Scientist: The target is a winged helix-turn-helix domain-containing protein: MNQNQQILNYMLEGNKITPLEALQKFNCLRLGARIWDLEKEYPALKIKHDLIEVESGKHVAEYSIEDLTLLLRSKTCK

The starting nanobody, numbered sequentially along its chain, is: EVQLQASGGGLVQAGGSLRLSCAASGRTSSIAVTAWFRQAPGKEREFVTAIQSRGGKTSYTDSVKGRFTISRDNAKNTVYLEMNSLKPEDTAVYYCATWTSSSGGRLPIGDLISYWGQGTQVTVSS

Predicted complex (target, then binder):
């Protein structure tokens, strides 16, 4: 499973992800680029882009799945 | 590896309520998302609602917002669909489905596994 799929699955499980978590969990140095890849590969995927403030006063990105409706409607029956 | 049992359907008058259950067994720890779909006679299967396994985030199709509520009981590995203010156009066979993920990186991104339960009939009379 490549980094794009690891990050997608992590978010599909209901998790939010920051660059630090992506590095720690998936050895991913460029989370923003992976999010952009996912948005291109899955145009119906609604990924929420948040900026959160950390203790240093800096802002970091936090990503999560916003809307599963469009992604899920393409799944077929048994 | 995952088996789903949908239940709770029936006949109800317009304005009434029903609660559907989707009980999961097998490798339930791999379930990422559980969803309800429905199929009315002569129509394509359509998405109704979904709940993510962690965090409990929910999604609803517009036609059921405010009337339907999806929830999980982790102890029973069961997802519920509470349907209120039912309308004749809600008449359909309702299916629950799960998408699972593999931990680790061995599968291509498009290989989320889906499992489907048997349908349960919901009939809303006017």
């Amino acid at each position: 499973m490549n980094q794009n799929q690891q990050i997608l699955n992590y978010m599909l499980e209901g998790n939010k992800i920051t660059p630090l978590e992506a590095l720690q969990k998936f050895n991913c140095l460029r989370l923003g680029a992976r999010i952009w890849d996912l948005e291109k590969e899955y145009p119906a995927l609604k990924i929420k882009h948040d900026l959160i403030e950390v203790e240093s006063g800096k802002h970091v990105a936090e990503y999560s799945i916003e809307d599963l409706t469009l992604l899920l409607r393409s799944k077929t029956c048994k | 590896e995952v088996q789903l049992q949908a239940s709770g359907g029936g006949l109800v008058q317009a304005g009434g309520s029903l609660r559907l259950s989707c009980a999961a067994s097998g490798r339930t720890s791999s379930i990422a998302v559980t969803a309800w779909f429905r199929q009315a006679p002569g129509k394509e299967r359509e998405f109704v609602t979904a709940i993510q396994s962690r965090g409990g985030k929910t999604s609803y199709t517009d036609s059921v917002k405010g009337r339907f509520t999806i929830s999980r009981d982790n102890a029973k590995n069961t997802v519920y669909l509470e349907m209120n203010s039912l309308k004749p156009e809600d008449t359909a066979v309702y299916y629950c489905a799960t998408w699972t993920s593999s931990s680790g990186g061995r599968l291509p991104i498009g290989d989320l596994i889906s499992y489907w339960g048997q349908g349960t009939q919901v009939t809303v009379s006017s």

Where is the site?

Colleague: It spans the target's helical stretches around L8, L12 and E13 and around L68 to R73, plus nearby residues including Y42, E66 and K75. All structures and binding effects here come from computation, not measurement. The starting binder has no reliable pose.

Scientist: What does A50T do in the binder's CDR2?

Colleague: With no old contacts to go on, the swap is predicted to impair binding. The pose stays uncertain, so the cause is unclear.

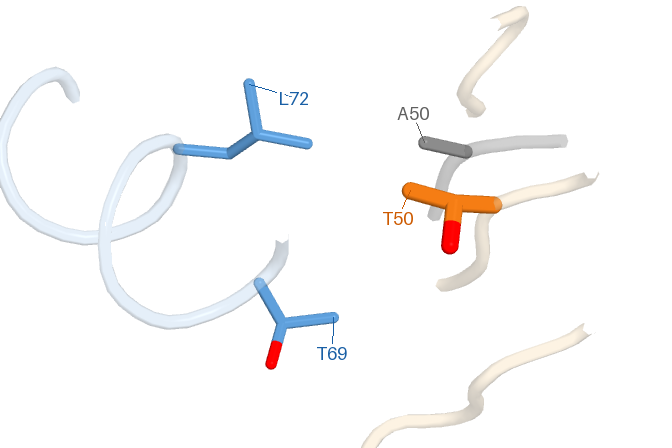
Binder swap A50T near target T69 and L72, with the old side chain gray, the new one orange and target residues blue. Dashes in these pictures mark polar contacts in a single prediction; the text counts only contacts that most of the models share.

Scientist: And S59N, in the same loop?

Colleague: S59 has no assignable partner either. Predicted binding is essentially unchanged, and the binder remains unplaced.

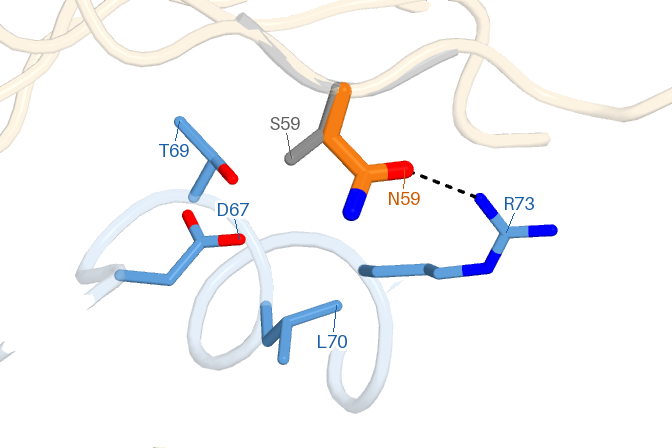
S59N near target D67, T69, L70 and R73.

Scientist: What about A32L in CDR1 with G110W in CDR3?

Colleague: Neither old residue has known contacts. This variant is far more likely to bind, by the model, and becomes the incumbent. Binder L32 rests against target N9, L12 and E13, and binder W110 against target C77. Added hydrophobic surface probably helps seat the binder, though the credit cannot be divided.

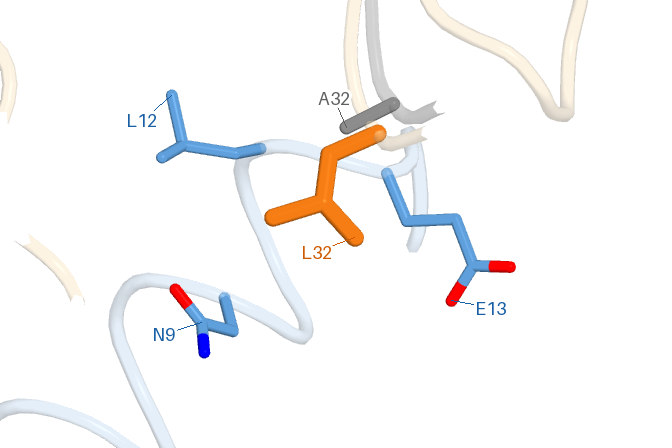
A32L beside target N9, L12 and E13.

Scientist: Suppose the incumbent takes L32Y and K57G.

Colleague: L32 holds that patch, while CDR2's K57 lies against target E66 and hydrogen-bonds to its backbone. The pair is predicted to destabilize the complex severely, and no dependable pose remains. Tyrosine may be too bulky, or glycine may loosen CDR2.

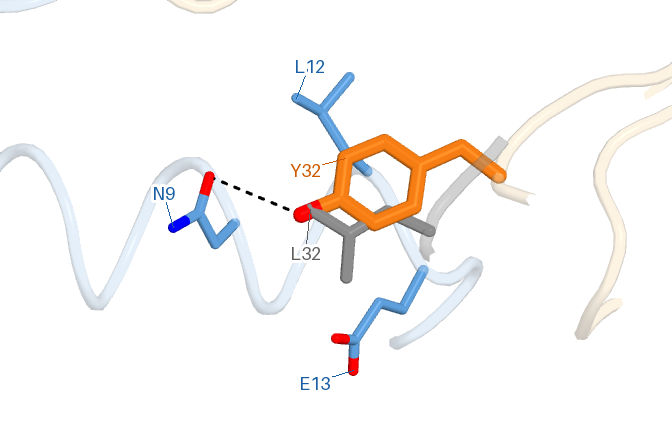
L32Y beside target N9, L12 and E13.

Scientist: And L32R with P108M?

Colleague: Besides the leucine, this replaces a CDR3 proline that grazes target C77. It is predicted to be highly damaging, and the pose becomes uncertain. Arginine may suit target L12 poorly, but losing proline's rigidity could also matter.

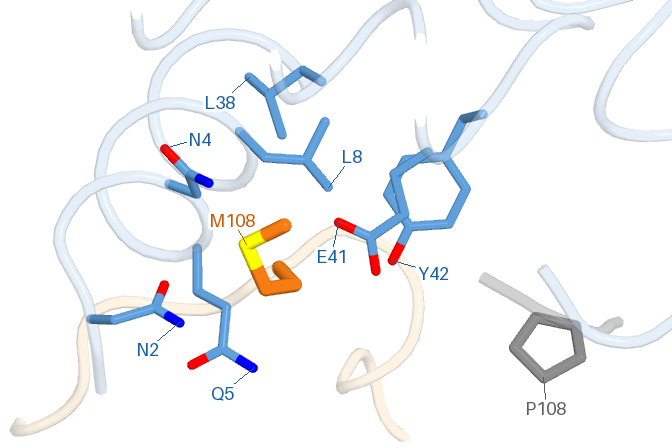
P108M amid target Q5, L8, E41 and Y42, overlaid on the earlier pose.

Scientist: How do G104Y and P108F fare, both in CDR3?

Colleague: G104 brushes target Q5, and P108 brushes target C77. The swaps are predicted to be tolerated, without gain, so the incumbent stays. Binder Y104 meets target N4, Q5, L8, E41 and Y42, hydrogen-bonding to E41, while F108 finds no lasting partner. The binder's S101 backbone bonds to target N9, but its S59 and W110 lose their packing, perhaps cancelling the gains.

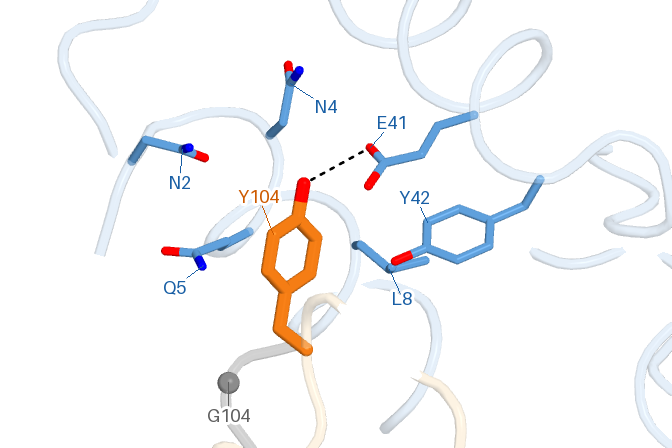
G104Y among target N4, Q5, L8, E41 and Y42.

Scientist: What happens with W99A?

Colleague: This CDR3 tryptophan has no persistent target contact. Removing it is predicted to improve binding, and the swap is kept. Alanine has none either, but binder Q52 now meets target E13, binder I109 meets target Y42, and W110 trades target C77 for a backbone hydrogen bond to target K75. Less bulk may let the loops settle differently.

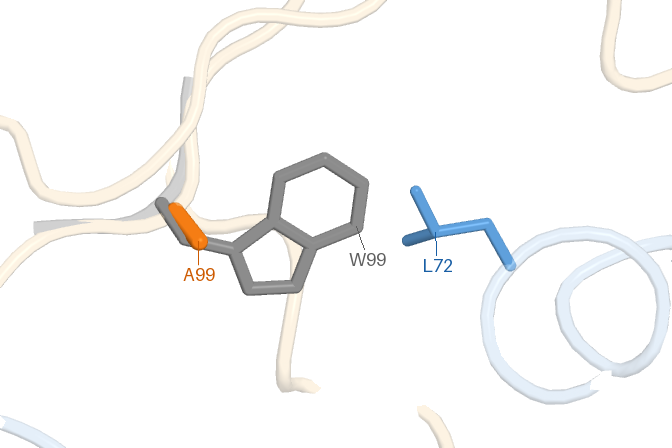
W99A near target L72.

Scientist: What about K57S with W110D?

Colleague: K57 contacts target E66, and W110 has that backbone bond. By the model, this variant is much less likely to bind, and it has no trustworthy pose. Losing two large side chains may remove too much support, though neither can be singled out.

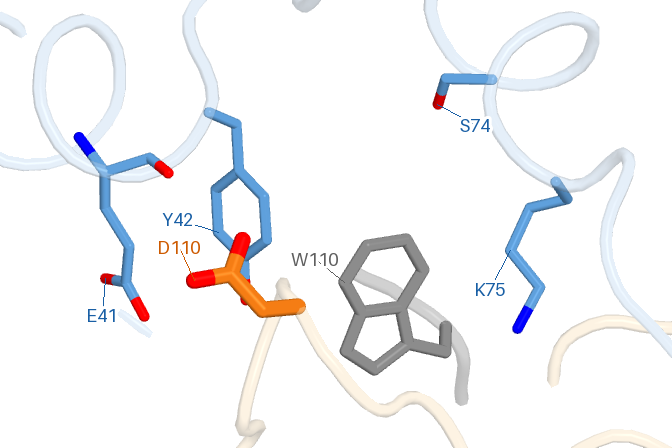
W110D near target E41, Y42, S74 and K75, overlaid on the earlier pose.

Scientist: And W110D with I109G?

Colleague: Binder I109 sits against target Y42 and, like W110, bonds through its backbone to target K75. Predicted binding holds about level, so neither swap is kept. G109 only skims target Y42 and K75, D110 skims target K75 to C77, and binder I113 leaves K75. Aspartate is thus acceptable in this setting, perhaps because glycine lets the loop adjust.

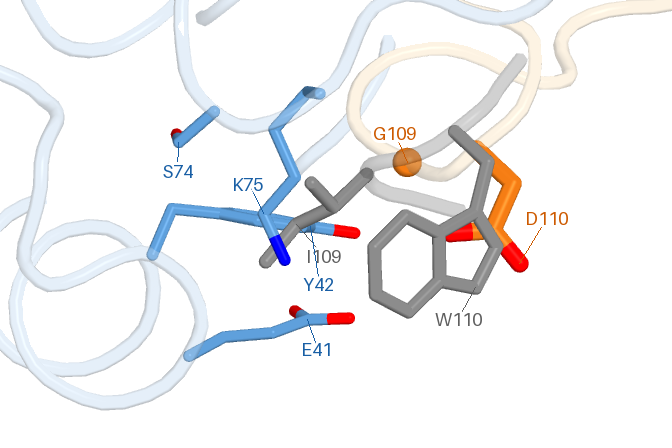
I109G and W110D near target E41, Y42, S74 and K75.

Scientist: How about S59R with S101G?

Colleague: Binder S59 nestles against target L68, hydrogen-bonding to its backbone and to target D67. CDR3's S101 just reaches target N9. The pair is predicted to impair binding sharply, leaving the placement unresolved. Arginine could crowd serine's close fit, or glycine could slacken CDR3.

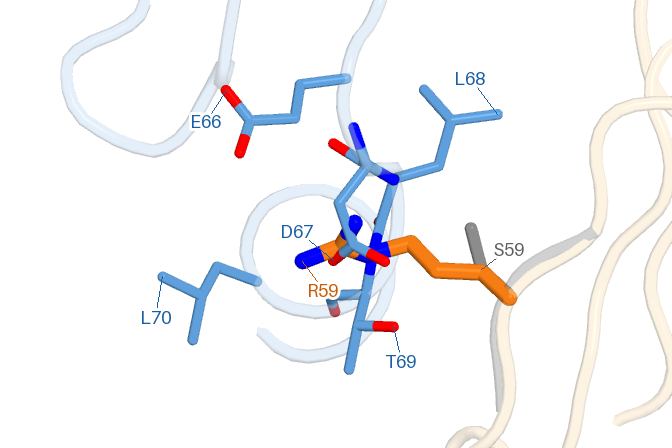
S59R near target E66 to L70, overlaid on the earlier pose.

Scientist: What if K57S is paired with I109G?

Colleague: Those positions contact target E66, and target Y42 and K75, respectively. The combination is predicted to stabilize the complex and becomes the incumbent. S57 still lies against E66, without the hydrogen bond, and G109 lightly touches target L71, S74 and K75. Binder Q52 gains a bond to the target's I65 backbone, while binder S59 loses target D67 and binder I113 loses target L72. Smaller residues may allow better seating, and K57S clearly depends on its companion swap.

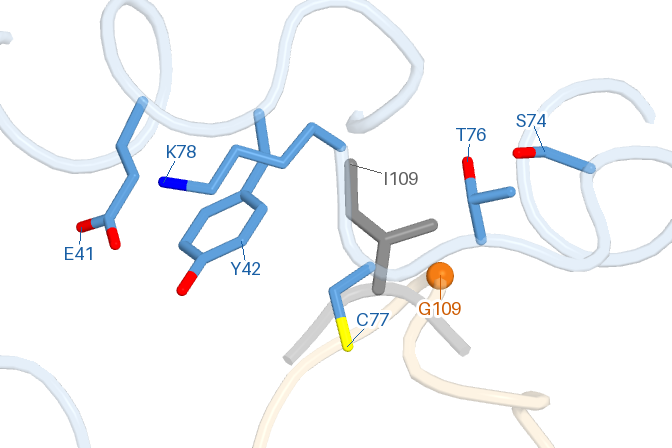
I109G near target E41, Y42, S74 and T76.

Scientist: What does L107S do?

Colleague: This CDR3 leucine lies against target Q5, L8 and Y42. The swap is predicted to be neutral and is not carried forward. Serine keeps no regular contact, which suggests that this packing is dispensable.

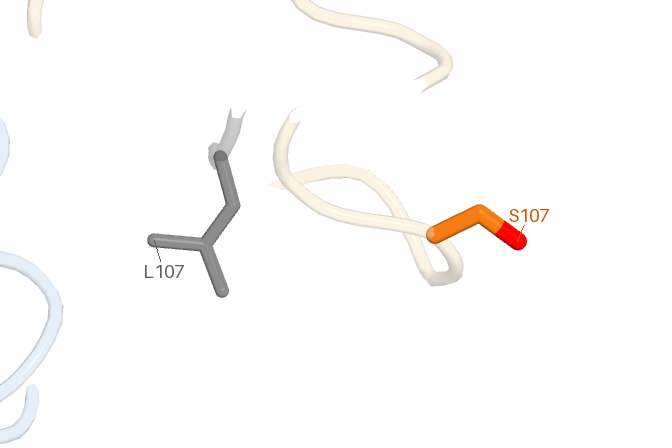
L107S, with no target residue close enough to be drawn.

Scientist: And Q52L in CDR2?

Colleague: Q52 hydrogen-bonds to the backbones of target M11, L12 and I65, and fits against target L12, E13, G14 and L68. The swap is predicted to be very damaging. The binder shifts, putting its L52, A50 and S59 on target T69 and bonding its S57 to target D67. Binder L32 loses target N9 and L12, and framework F47 loses T69. Leucine's side chain cannot hydrogen-bond, so glutamine's amide probably fixes the binder's position.

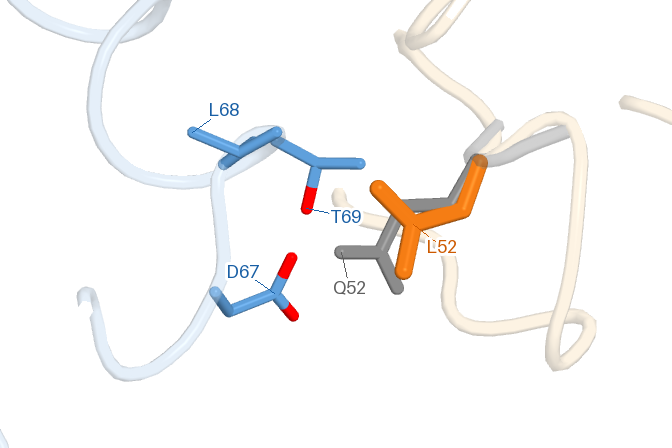
Q52L near target D67, L68 and T69.

Scientist: What about L32V with S101I?

Colleague: L32 covers target N9, L12 and E13, while S101 grazes target M1 and N9. The model makes this variant far less likely to bind and cannot place it reliably. Valine may fall short of the patch, or isoleucine may crowd its edge.

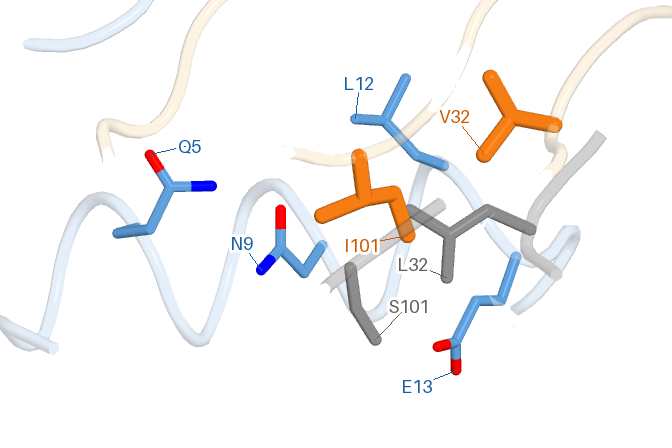
L32V and S101I near target Q5, N9, L12 and E13.

Scientist: How does L112I fare in CDR3?

Colleague: L112 leans on target L71. The swap is predicted to be tolerated, and the incumbent stands. Isoleucine reaches target L12, L71 and L72, and binder I113 regains L72. Either isomer seems to suit these leucines, with no clear benefit from the extra contacts.

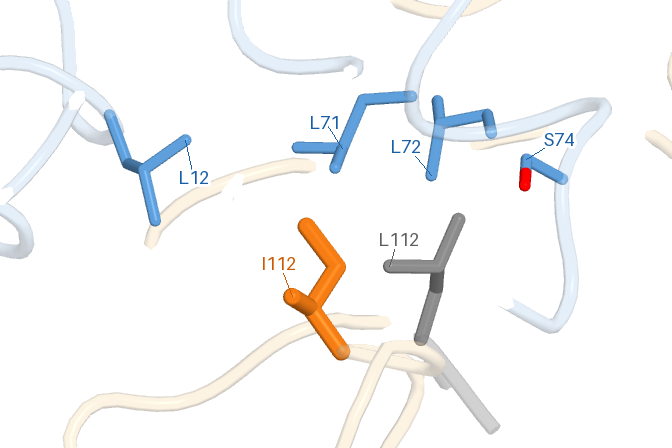
L112I beside target L12, L71, L72 and S74.

Scientist: And G109L?

Colleague: G109 makes only glancing contact with target L71, S74 and K75. Leucine is predicted to destabilize the complex. It finds no stable partner, and the binder's Q52, S57 and L107 lose target I65, E66 and Q5, respectively. Binder F37 gains target T76 and S59 regains target D67, apparently without compensating. Glycine's small size or flexibility probably helps the whole binder sit well.

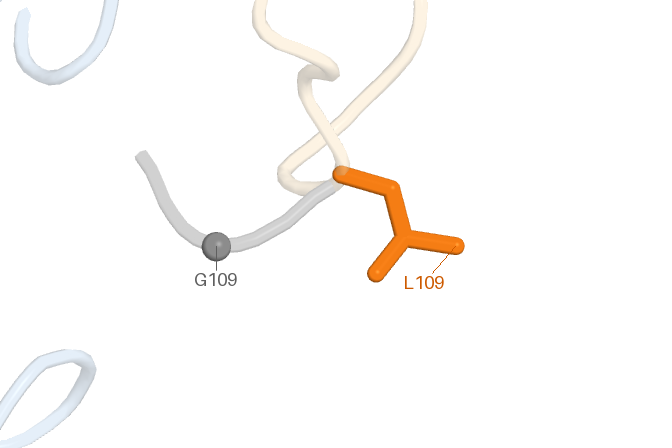
G109L, with no target residue close enough to be drawn.

Scientist: What does S59T do?

Colleague: S59 sits against target L68 and bonds to its backbone. The swap is predicted to impair binding greatly, and the pose is no longer credible. Threonine keeps the hydroxyl, so its extra methyl may not fit. Arginine's result is consistent with tight space, while asparagine was neutral only in a binder that had no pose to lose.

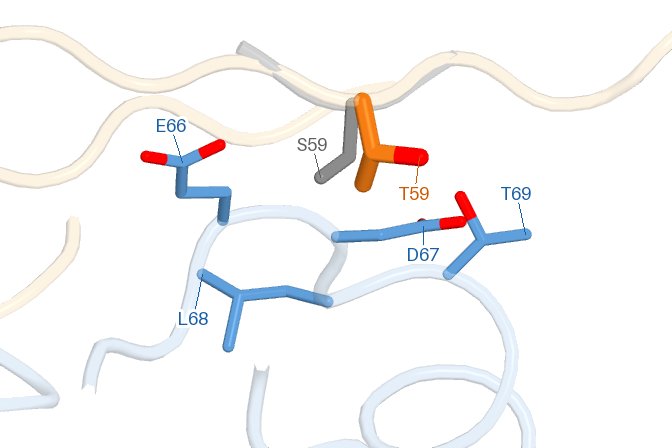
S59T near target E66 to T69, overlaid on the earlier pose.

Scientist: Which design comes out best overall?

Colleague: The one carrying A32L, K57S, W99A, I109G and G110W, which has a confident modelled interface and is far more likely to bind than the start, by the model: EVQLQASGGGLVQAGGSLRLSCAASGRTSSILVTAWFRQAPGKEREFVTAIQSRGGSTSYTDSVKGRFTISRDNAKNTVYLEMNSLKPEDTAVYYCATATSSSGGRLPGWDLISYWGQGTQVTVSS

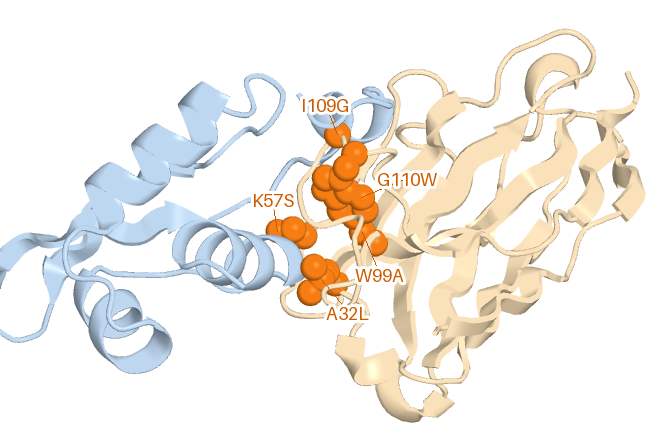
The final complex, with the target pale blue, the binder pale orange and side chains that differ from the start as orange spheres.

Scientist: So what does this target want from a binder?

Colleague: The predictions favor nonpolar cover for the target's leucines, together with hydrogen bonds to its backbone. Binder L32 and V33 cover target L12, F47 meets target L72, and P108 and L112 meet target L71. In CDR2, they favor glutamine at 52 and a small serine at 59 for backbone bonding. Binder S53 and R54 also bond backbone to backbone with target E13, and R54 adds a salt bridge. In CDR3, they favor alanine at 99 and glycine at 109, with the backbones of W110 and D111 bonding to target T76 and K75.

They disfavor leucine at binder positions 52 and 109, and threonine at 59. Replacing L32 also looks risky, although each such variant carries a second swap. Positions 107 and 112 are more forgiving, and extra contacts alone do not ensure better predicted binding.